Engineer: The target is mitochondrial glutaredoxin-2 from Endopterygota: MSSKKLDLVKKLIESDFVVIFSKTFCPHCNVTKNIFEDIDQNFTAIELDRRKDCEEIQKVLKRITGARTVPRVFVNGVFIGGASDVKELYENGDLLKYLNNYNRT

The starting binder is a nanobody: QVQLQESGGGLVQAGGSLRLSCAASGTDLSLYYAGWYRQAPGKERELVAGISLVDRTVYADSVKSRFTISRDNAKNTVYLQMNSLKPEDTAVYYCAAGYTPNPDSAYWGQGTQVTVSS

Predicted starting complex, target first:
Amino acid sequence: MSSKKLDLVKKLIESDFVVIFSKTFCPHCNVTKNIFEDIDQNFTAIELDRRKDCEEIQKVLKRITGARTVPRVFVNGVFIGGASDVKELYENGDLLKYLNNYNRT
Amino acid sequence: QVQLQESGGGLVQAGGSLRLSCAASGTDLSLYYAGWYRQAPGKERELVAGISLVDRTVYADSVKSRFTISRDNAKNTVYLQMNSLKPEDTAVYYCAAGYTPNPDSAYWGQGTQVTVSS
Repeated sequence: MSSKKLDLVKKLIESDFVVIFSKTFCPHCNVTKNIFEDIDQNFTAIELDRRKDCEEIQKVLKRITGARTVPRVFVNGVFIGGASDVKELYENGDLLKYLNNYNRT
Repeated sequence: QVQLQESGGGLVQAGGSLRLSCAASGTDLSLYYAGWYRQAPGKERELVAGISLVDRTVYADSVKSRFTISRDNAKNTVYLQMNSLKPEDTAVYYCAAGYTPNPDSAYWGQGTQVTVSS
């Protein structure tokens, strides 16, 4: 909504190498987390349903990703998609490529 | 409607420099991933440089340290500064923008020719 929430979301995106905007009961979010666990990739999950500002963050996510749905997955500050996008990248072997391209020292 | 317009290409001697510009209309580039791609005759299109909404950058190994991607949000424009140009940098350079780096879902410019002579 305001530029203040955009700044907050950008800070959350930068808070870890892999950041997943999530809701605790979302099956697609759980599948996505399991994919990263399968490849031993740590991540931070932002559980929107446990935040007072859930609606505001989802509005920002709509602006910067094209959808307010969860999960919204970022790798090193780069949006890579939702659950189906991550699953496709995982199954094609391209997910490791994204992780390696953005895993710099 | 989203439009991307590249400029700044041309003929340059090896060792020279060029700055490419990609001006956008119909969208706010500062909120998205933007990138420069290139395609030489007979080769596949390749990523040259990309910049995320949080200004994280990525470069192809072949251009690292020589090229710099940047963004001017006030002008809604993405730049590619190309230094120490080599004949193998000769290609059509394309600007692309979208929510992800996936080229299949991106908006594309028309391209600008860069020719580096020895």

Where do they meet?

Analyst: All structures and binding effects here are computed, not measured, and numbering runs sequentially along each chain, without an antibody scheme. The site combines the target's helical L6, K10, E14 and R63 to T65 with its N76 to I80 loop and strand. The binder's CDR1 lies against L6, I64 and V78, CDR2 reaches K10, E14, N76 and G77, and CDR3 covers I64 to G66 and V78 to I80.

Engineer: Is the Y99Q candidate, mutated in CDR3, predicted to be the better binder?

Analyst: No, it is predicted to be far worse. The binder's Y99 rests against the target's I64, T65, G66 and F79, whereas the glutamine candidate has no reliable placement. A flexible amide probably cannot replace a broad ring on this largely nonpolar patch.

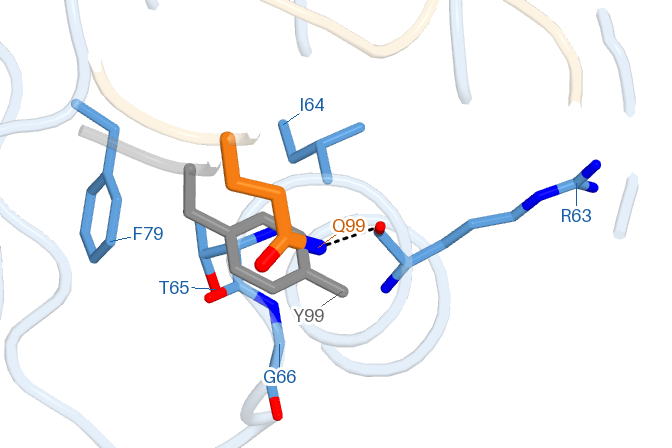
Y99Q near the target's I64, T65, G66 and F79, with the old side chain gray, the new one orange and target residues blue. Each close-up shows one of several predicted models, with close polar atoms joined by dashes; the description keeps to bonds found in a majority of the models.

Engineer: With T57W in CDR2 and Y99L, does the predicted grip weaken?

Analyst: Yes, greatly. W57 only grazes the target's N103, where threonine had no steady contact. L99 keeps the target's I64 and T65 but misses G66 and F79. The binder also loses S52's hydrogen bond to the target's G77 backbone and T100's contact with I80. Leucine may cover too little surface, though either mutation could be responsible.

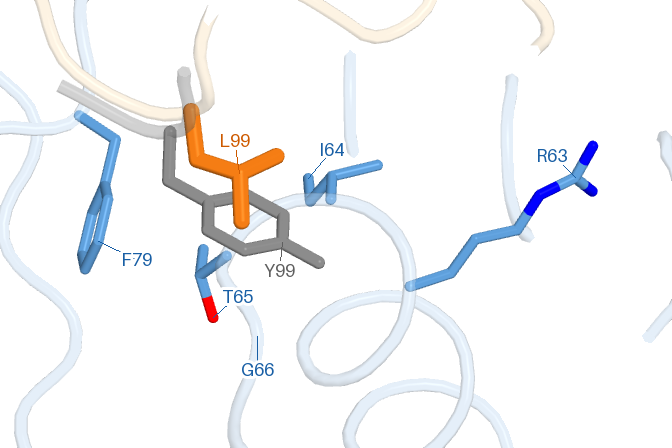
Y99L beside the target's I64, T65, G66 and F79.

Engineer: Could L53S in CDR2, together with Y99H, boost affinity?

Analyst: No, predicted binding falls sharply. H99 retains tyrosine's contacts and adds a hydrogen bond to the target's I64 backbone. Yet S53 merely brushes the target's K10 and I64, where leucine sat against I64. Lost hydrophobic contact may outweigh the new bond, but the mutations are not separated.

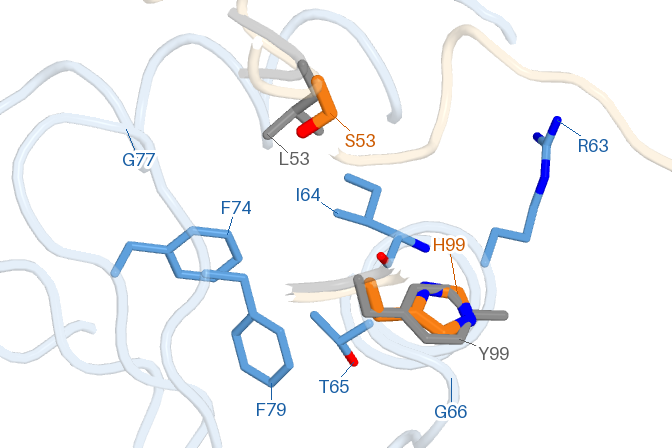
Y99H and L53S around the target's I64, T65, G66 and F79.

Engineer: Does Y33I in CDR1 plus Y99T make a better predicted binder?

Analyst: No, a much poorer one. The binder gives up the ring against the target's V78 and the ring spanning I64 to G66 and F79, and no dependable arrangement emerges. These shorter, branched replacements plausibly leave gaps.

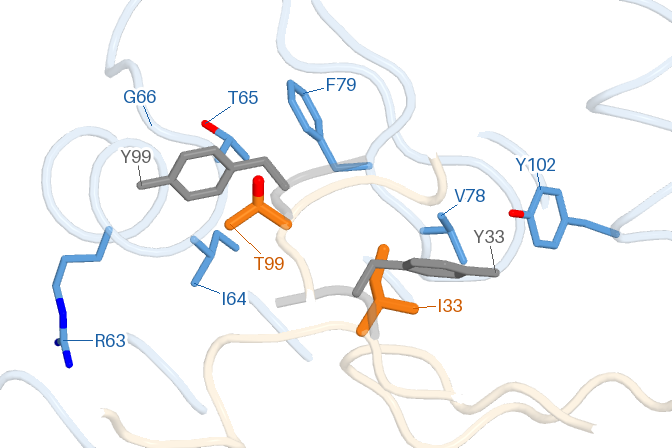
Y99T and Y33I near the target's I64, T65, V78 and F79.

Engineer: Does P101H, in CDR3, loosen the modelled hold?

Analyst: Yes, by a wide margin. The binder's proline touches the target's V78 and Y98. Histidine contacts and hydrogen-bonds to Y98 but leaves V78, and the binder's S52 loses its bond to G77. Proline's compact, rigid ring may hold the loop in a shape that suits neighboring contacts.

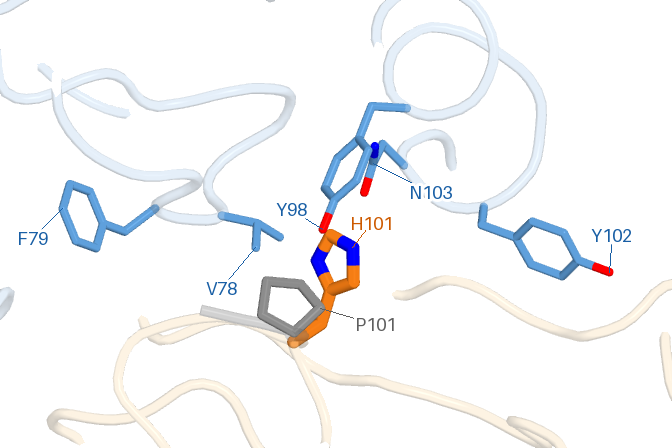
P101H beside the target's V78, F79 and Y98.

Engineer: Could the CDR1 pair L31Y and Y33V strengthen binding?

Analyst: No, it is expected to weaken binding greatly. In the parent sequence, L31 meets the target's L6 and I64, and Y33 meets V78. With one enlarged and the other shrunk, the binder's position is uncertain, so contacts cannot apportion the loss.

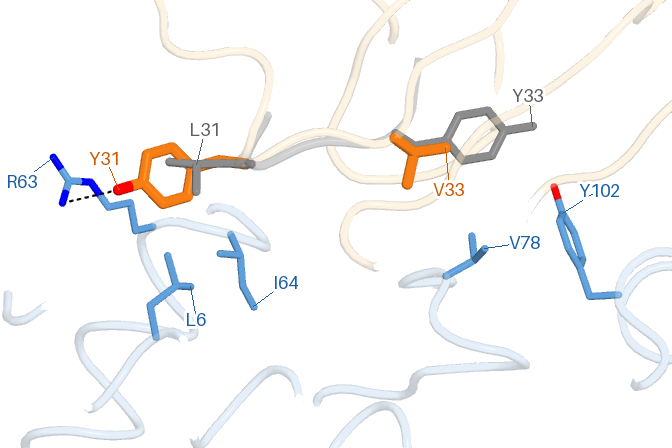
L31Y and Y33V near the target's L6, I64 and V78.

Engineer: Is L31W predicted to bind better?

Analyst: No, far worse, and without a trustworthy bound structure. Tryptophan is hydrophobic like leucine, but its rigid double ring may be too bulky for the space by the target's L6 and I64.

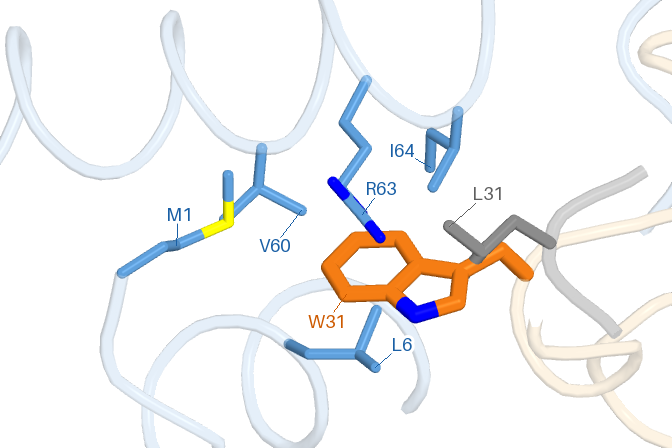
L31W among the target's L6, V60, R63 and I64.

Engineer: Does L31Y alone make the binder less sticky?

Analyst: Yes, it is predicted to be plainly weaker. Tyrosine keeps the target's L6 and I64 and also reaches R63, so the contacts do not explain the decline. Leucine's shape may simply fit better.

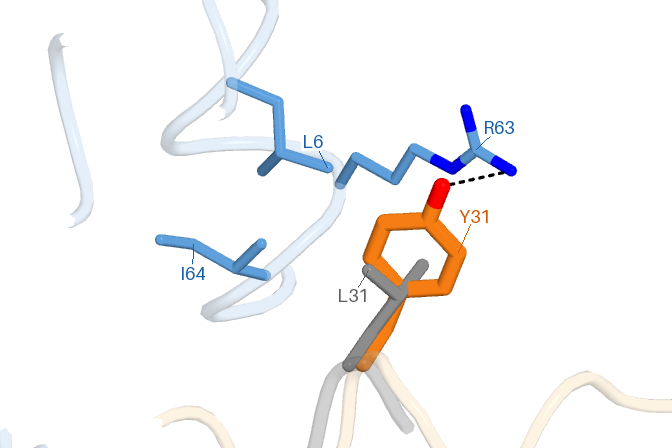
L31Y beside the target's L6, R63 and I64.

Engineer: Could L31Y with T100Q in CDR3 raise affinity?

Analyst: No, predicted affinity drops steeply, and the docking is unresolved. The binder's T100 normally lies against the target's F79 and I80. Since L31Y alone costs less, the longer, more polar glutamine probably adds harm, at least in this pairing.

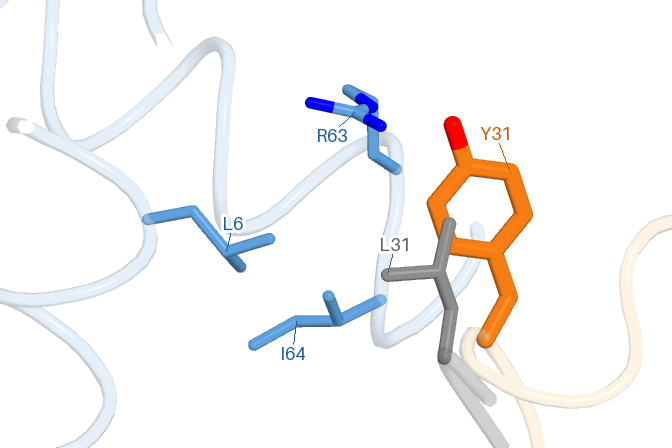
L31Y near the target's L6, R63 and I64, with the candidate overlaid on the parent sequence's pose.

Engineer: Is S30E, in CDR1, the better predicted binder?

Analyst: Yes, plainly better. Serine has no steady contact, while glutamate lies against the target's L6 and forms a salt bridge with K10. Its length and negative charge appear to suit this helix, even though the binder's S52 loses its packing against V78. S30E joins the parent sequence.

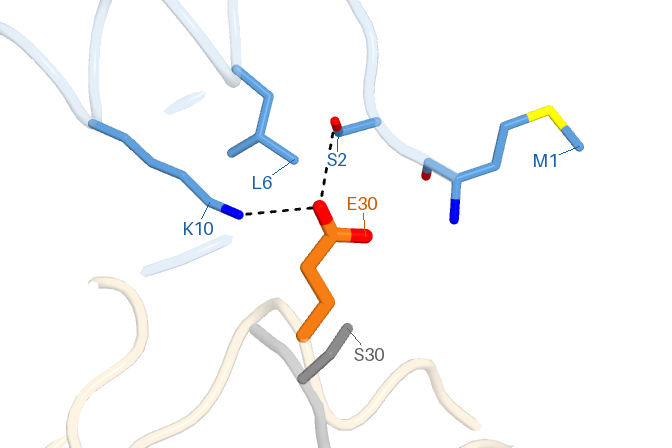
S30E beside the target's L6 and K10.

Engineer: With Y99E added, does the predicted hold slacken?

Analyst: Yes, drastically, with no credible binding geometry. The ring against the target's I64, T65, G66 and F79 becomes a carboxylate, which is probably costly to shield from water on such a surface.

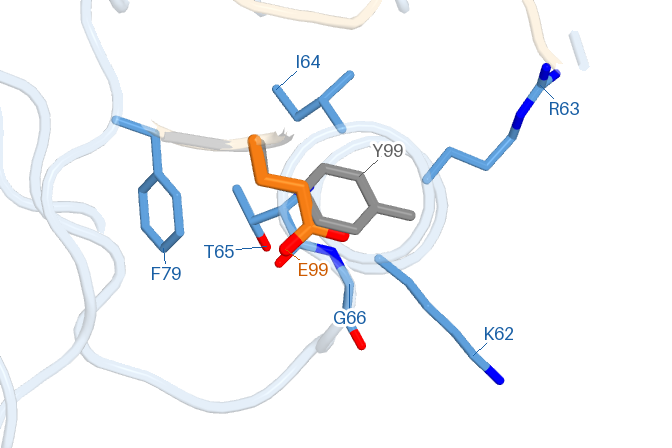
Y99E near the target's R63, I64, T65 and F79.

Engineer: Could P101L improve binding?

Analyst: No, predicted binding is plainly reduced. Proline sits against the target's V78, but leucine only skims V78, Y98 and Y102, and the binder's Y99 loses F79. As with histidine, the disturbance spreads, suggesting that proline offers shape as well as hydrophobicity.

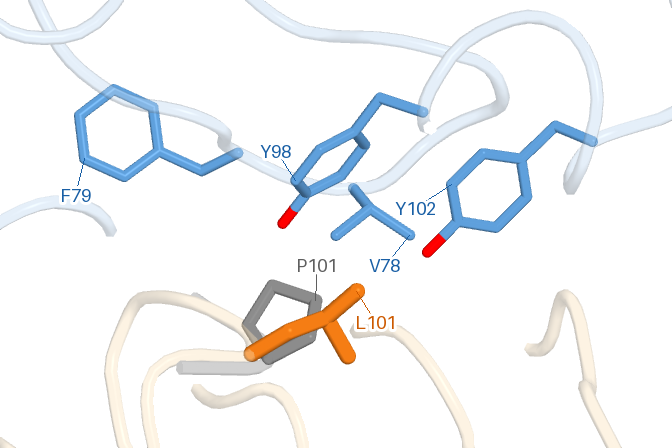
P101L beside the target's V78, Y98 and Y102.

Engineer: Is S52R in CDR2 with Y99F predicted to be better?

Analyst: No, far worse, and the complex is poorly defined. The binder's S52 lightly touches the target's G77 and V78 in this parent sequence, and arginine may crowd them. Phenylalanine keeps Y99's ring without its hydroxyl, but this pair cannot show whether that is tolerated.

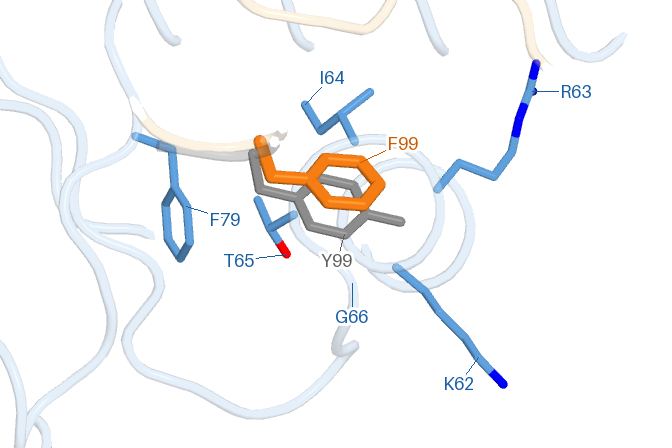
Y99F near the target's I64, T65, G66 and F79.

Engineer: With A34V in CDR1 and S105R in CDR3, does the modelled grip weaken?

Analyst: No, it is plainly stronger. The binder's R105 forms a salt bridge with the target's D85, where serine had no steady partner. Neither alanine nor valine at binder position 34 makes steady target contact. The charge pair is the visible explanation, but valine could help indirectly. Both mutations enter the parent sequence.

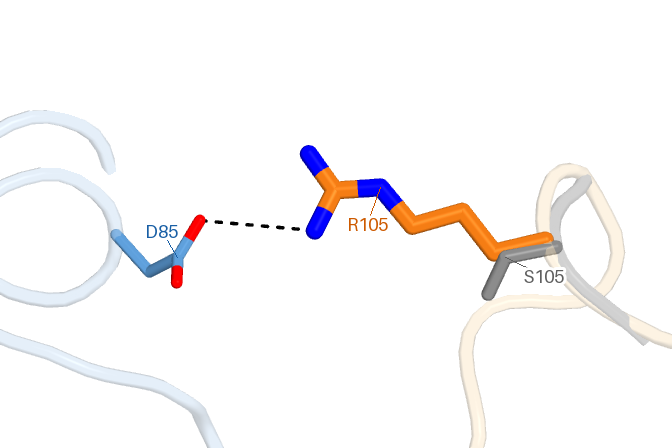
S105R beside the target's D85.

Engineer: Could S52A with P101A boost affinity?

Analyst: No, a large loss is predicted. In the current parent sequence, S52 hydrogen-bonds to the target's G77 backbone, and both S52 and P101 contact V78. Alanine lacks serine's hydroxyl, and both replacements make only faint contact. The binder's L53 gains the target's K10 while L31 loses L6, hinting at a shifted fit.

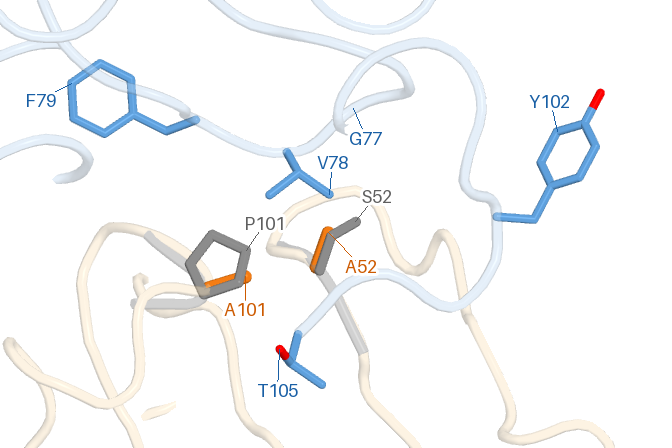
P101A and S52A near the target's G77, V78 and F79.

Engineer: Does L31Q give the better predicted binder?

Analyst: No, a plainly worse one. Glutamine keeps the target's R63 and I64 but loses L6, although the binder's E30 gains a salt bridge with R63. Alongside the aromatic replacements, this suggests that position 31 needs both moderate size and nonpolar character.

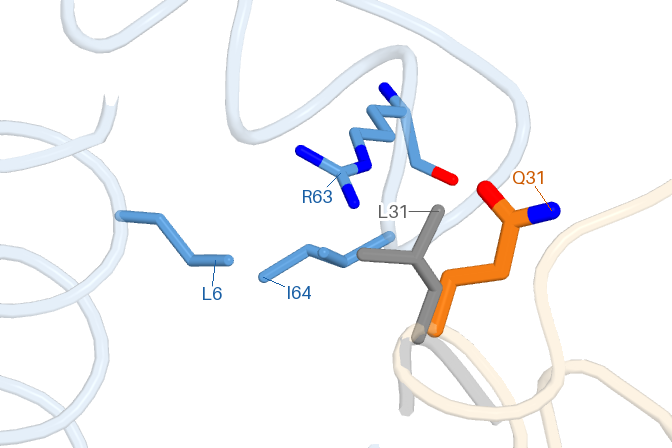
L31Q beside the target's L6, R63 and I64.

Engineer: Do V54Y in CDR2 and R105E make the binder less sticky?

Analyst: Yes, much less in the prediction, with no convincing placement. The binder's V54 nestles among the target's K10, I13, E14 and G77, where tyrosine may not fit. Glutamate also replaces the arginine paired with the target's D85, potentially turning attraction into repulsion. Either could account for the loss.

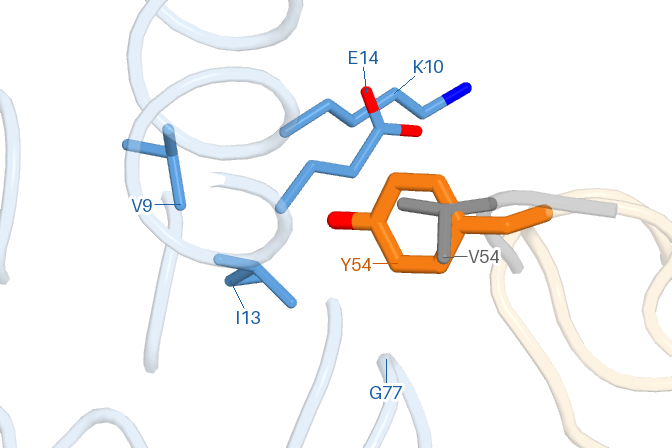
V54Y among the target's K10, I13, E14 and G77.

Engineer: Could N102D, in CDR3, strengthen binding?

Analyst: No, predicted binding stays about level. Neither asparagine nor aspartate has steady target contact here, so the added charge apparently finds no partner. The parent sequence is unchanged.

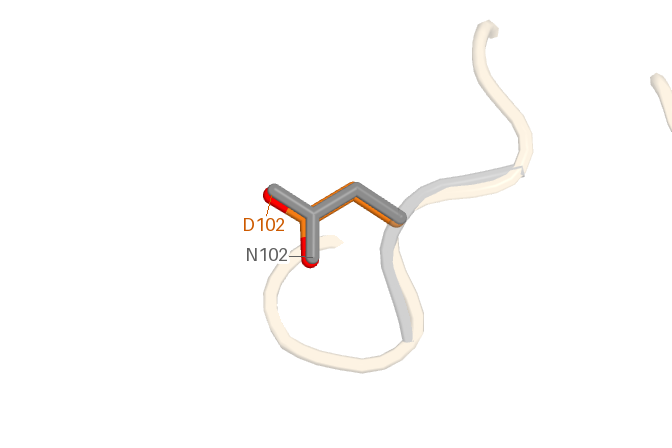
N102D, with no target residue close enough to draw.

Engineer: Which design comes out best overall?

Analyst: The one carrying S30E, A34V and S105R, which is predicted to bind far better than the start, with a confidently modelled interface: QVQLQESGGGLVQAGGSLRLSCAASGTDLELYYVGWYRQAPGKERELVAGISLVDRTVYADSVKSRFTISRDNAKNTVYLQMNSLKPEDTAVYYCAAGYTPNPDRAYWGQGTQVTVSS

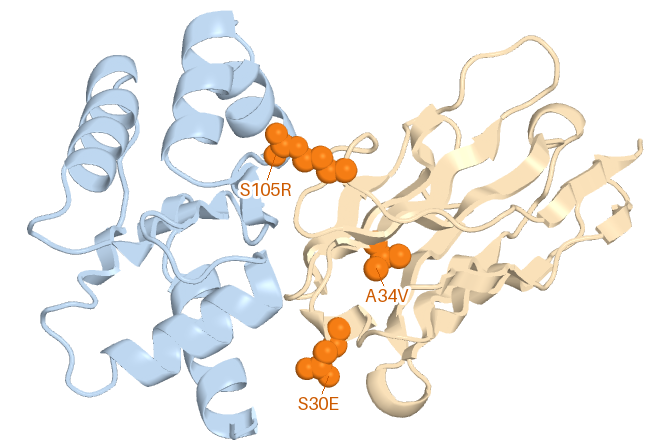
The whole final complex, with the target pale blue, the binder pale orange and side chains that differ from the start as orange spheres.

Engineer: What does this target want from a binder?

Analyst: The predictions favor preserving a close, largely nonpolar fit around the target's I64, V78 and F79. On the binder, that means medium-sized L31 against L6 and I64, the Y99 ring across I64 to G66 and F79, and compact P101 against V78. Single mutations support each of these.

The evidence for the binder's Y33 on V78, L53 on I64, small V54 by K10 and E14, T100 on F79 and I80, and S52's hydroxyl at the G77 backbone comes from contacts and paired mutations, so it is less certain. The binder's R56 hydrogen-bonds to the target's N76 but is never varied.

At the edges, the predictions favor complementary charges: arginine at binder position 105, introduced with V34, facing the target's D85, and glutamate at position 30 near K10, although that salt bridge is not a steady feature of the final model. They disfavor bulky rings or glutamine at binder position 31, flexible polar or acidic side chains at 99, and replacing proline 101. An extra hydrogen bond or salt bridge does not by itself offset a disturbed central fit in these models.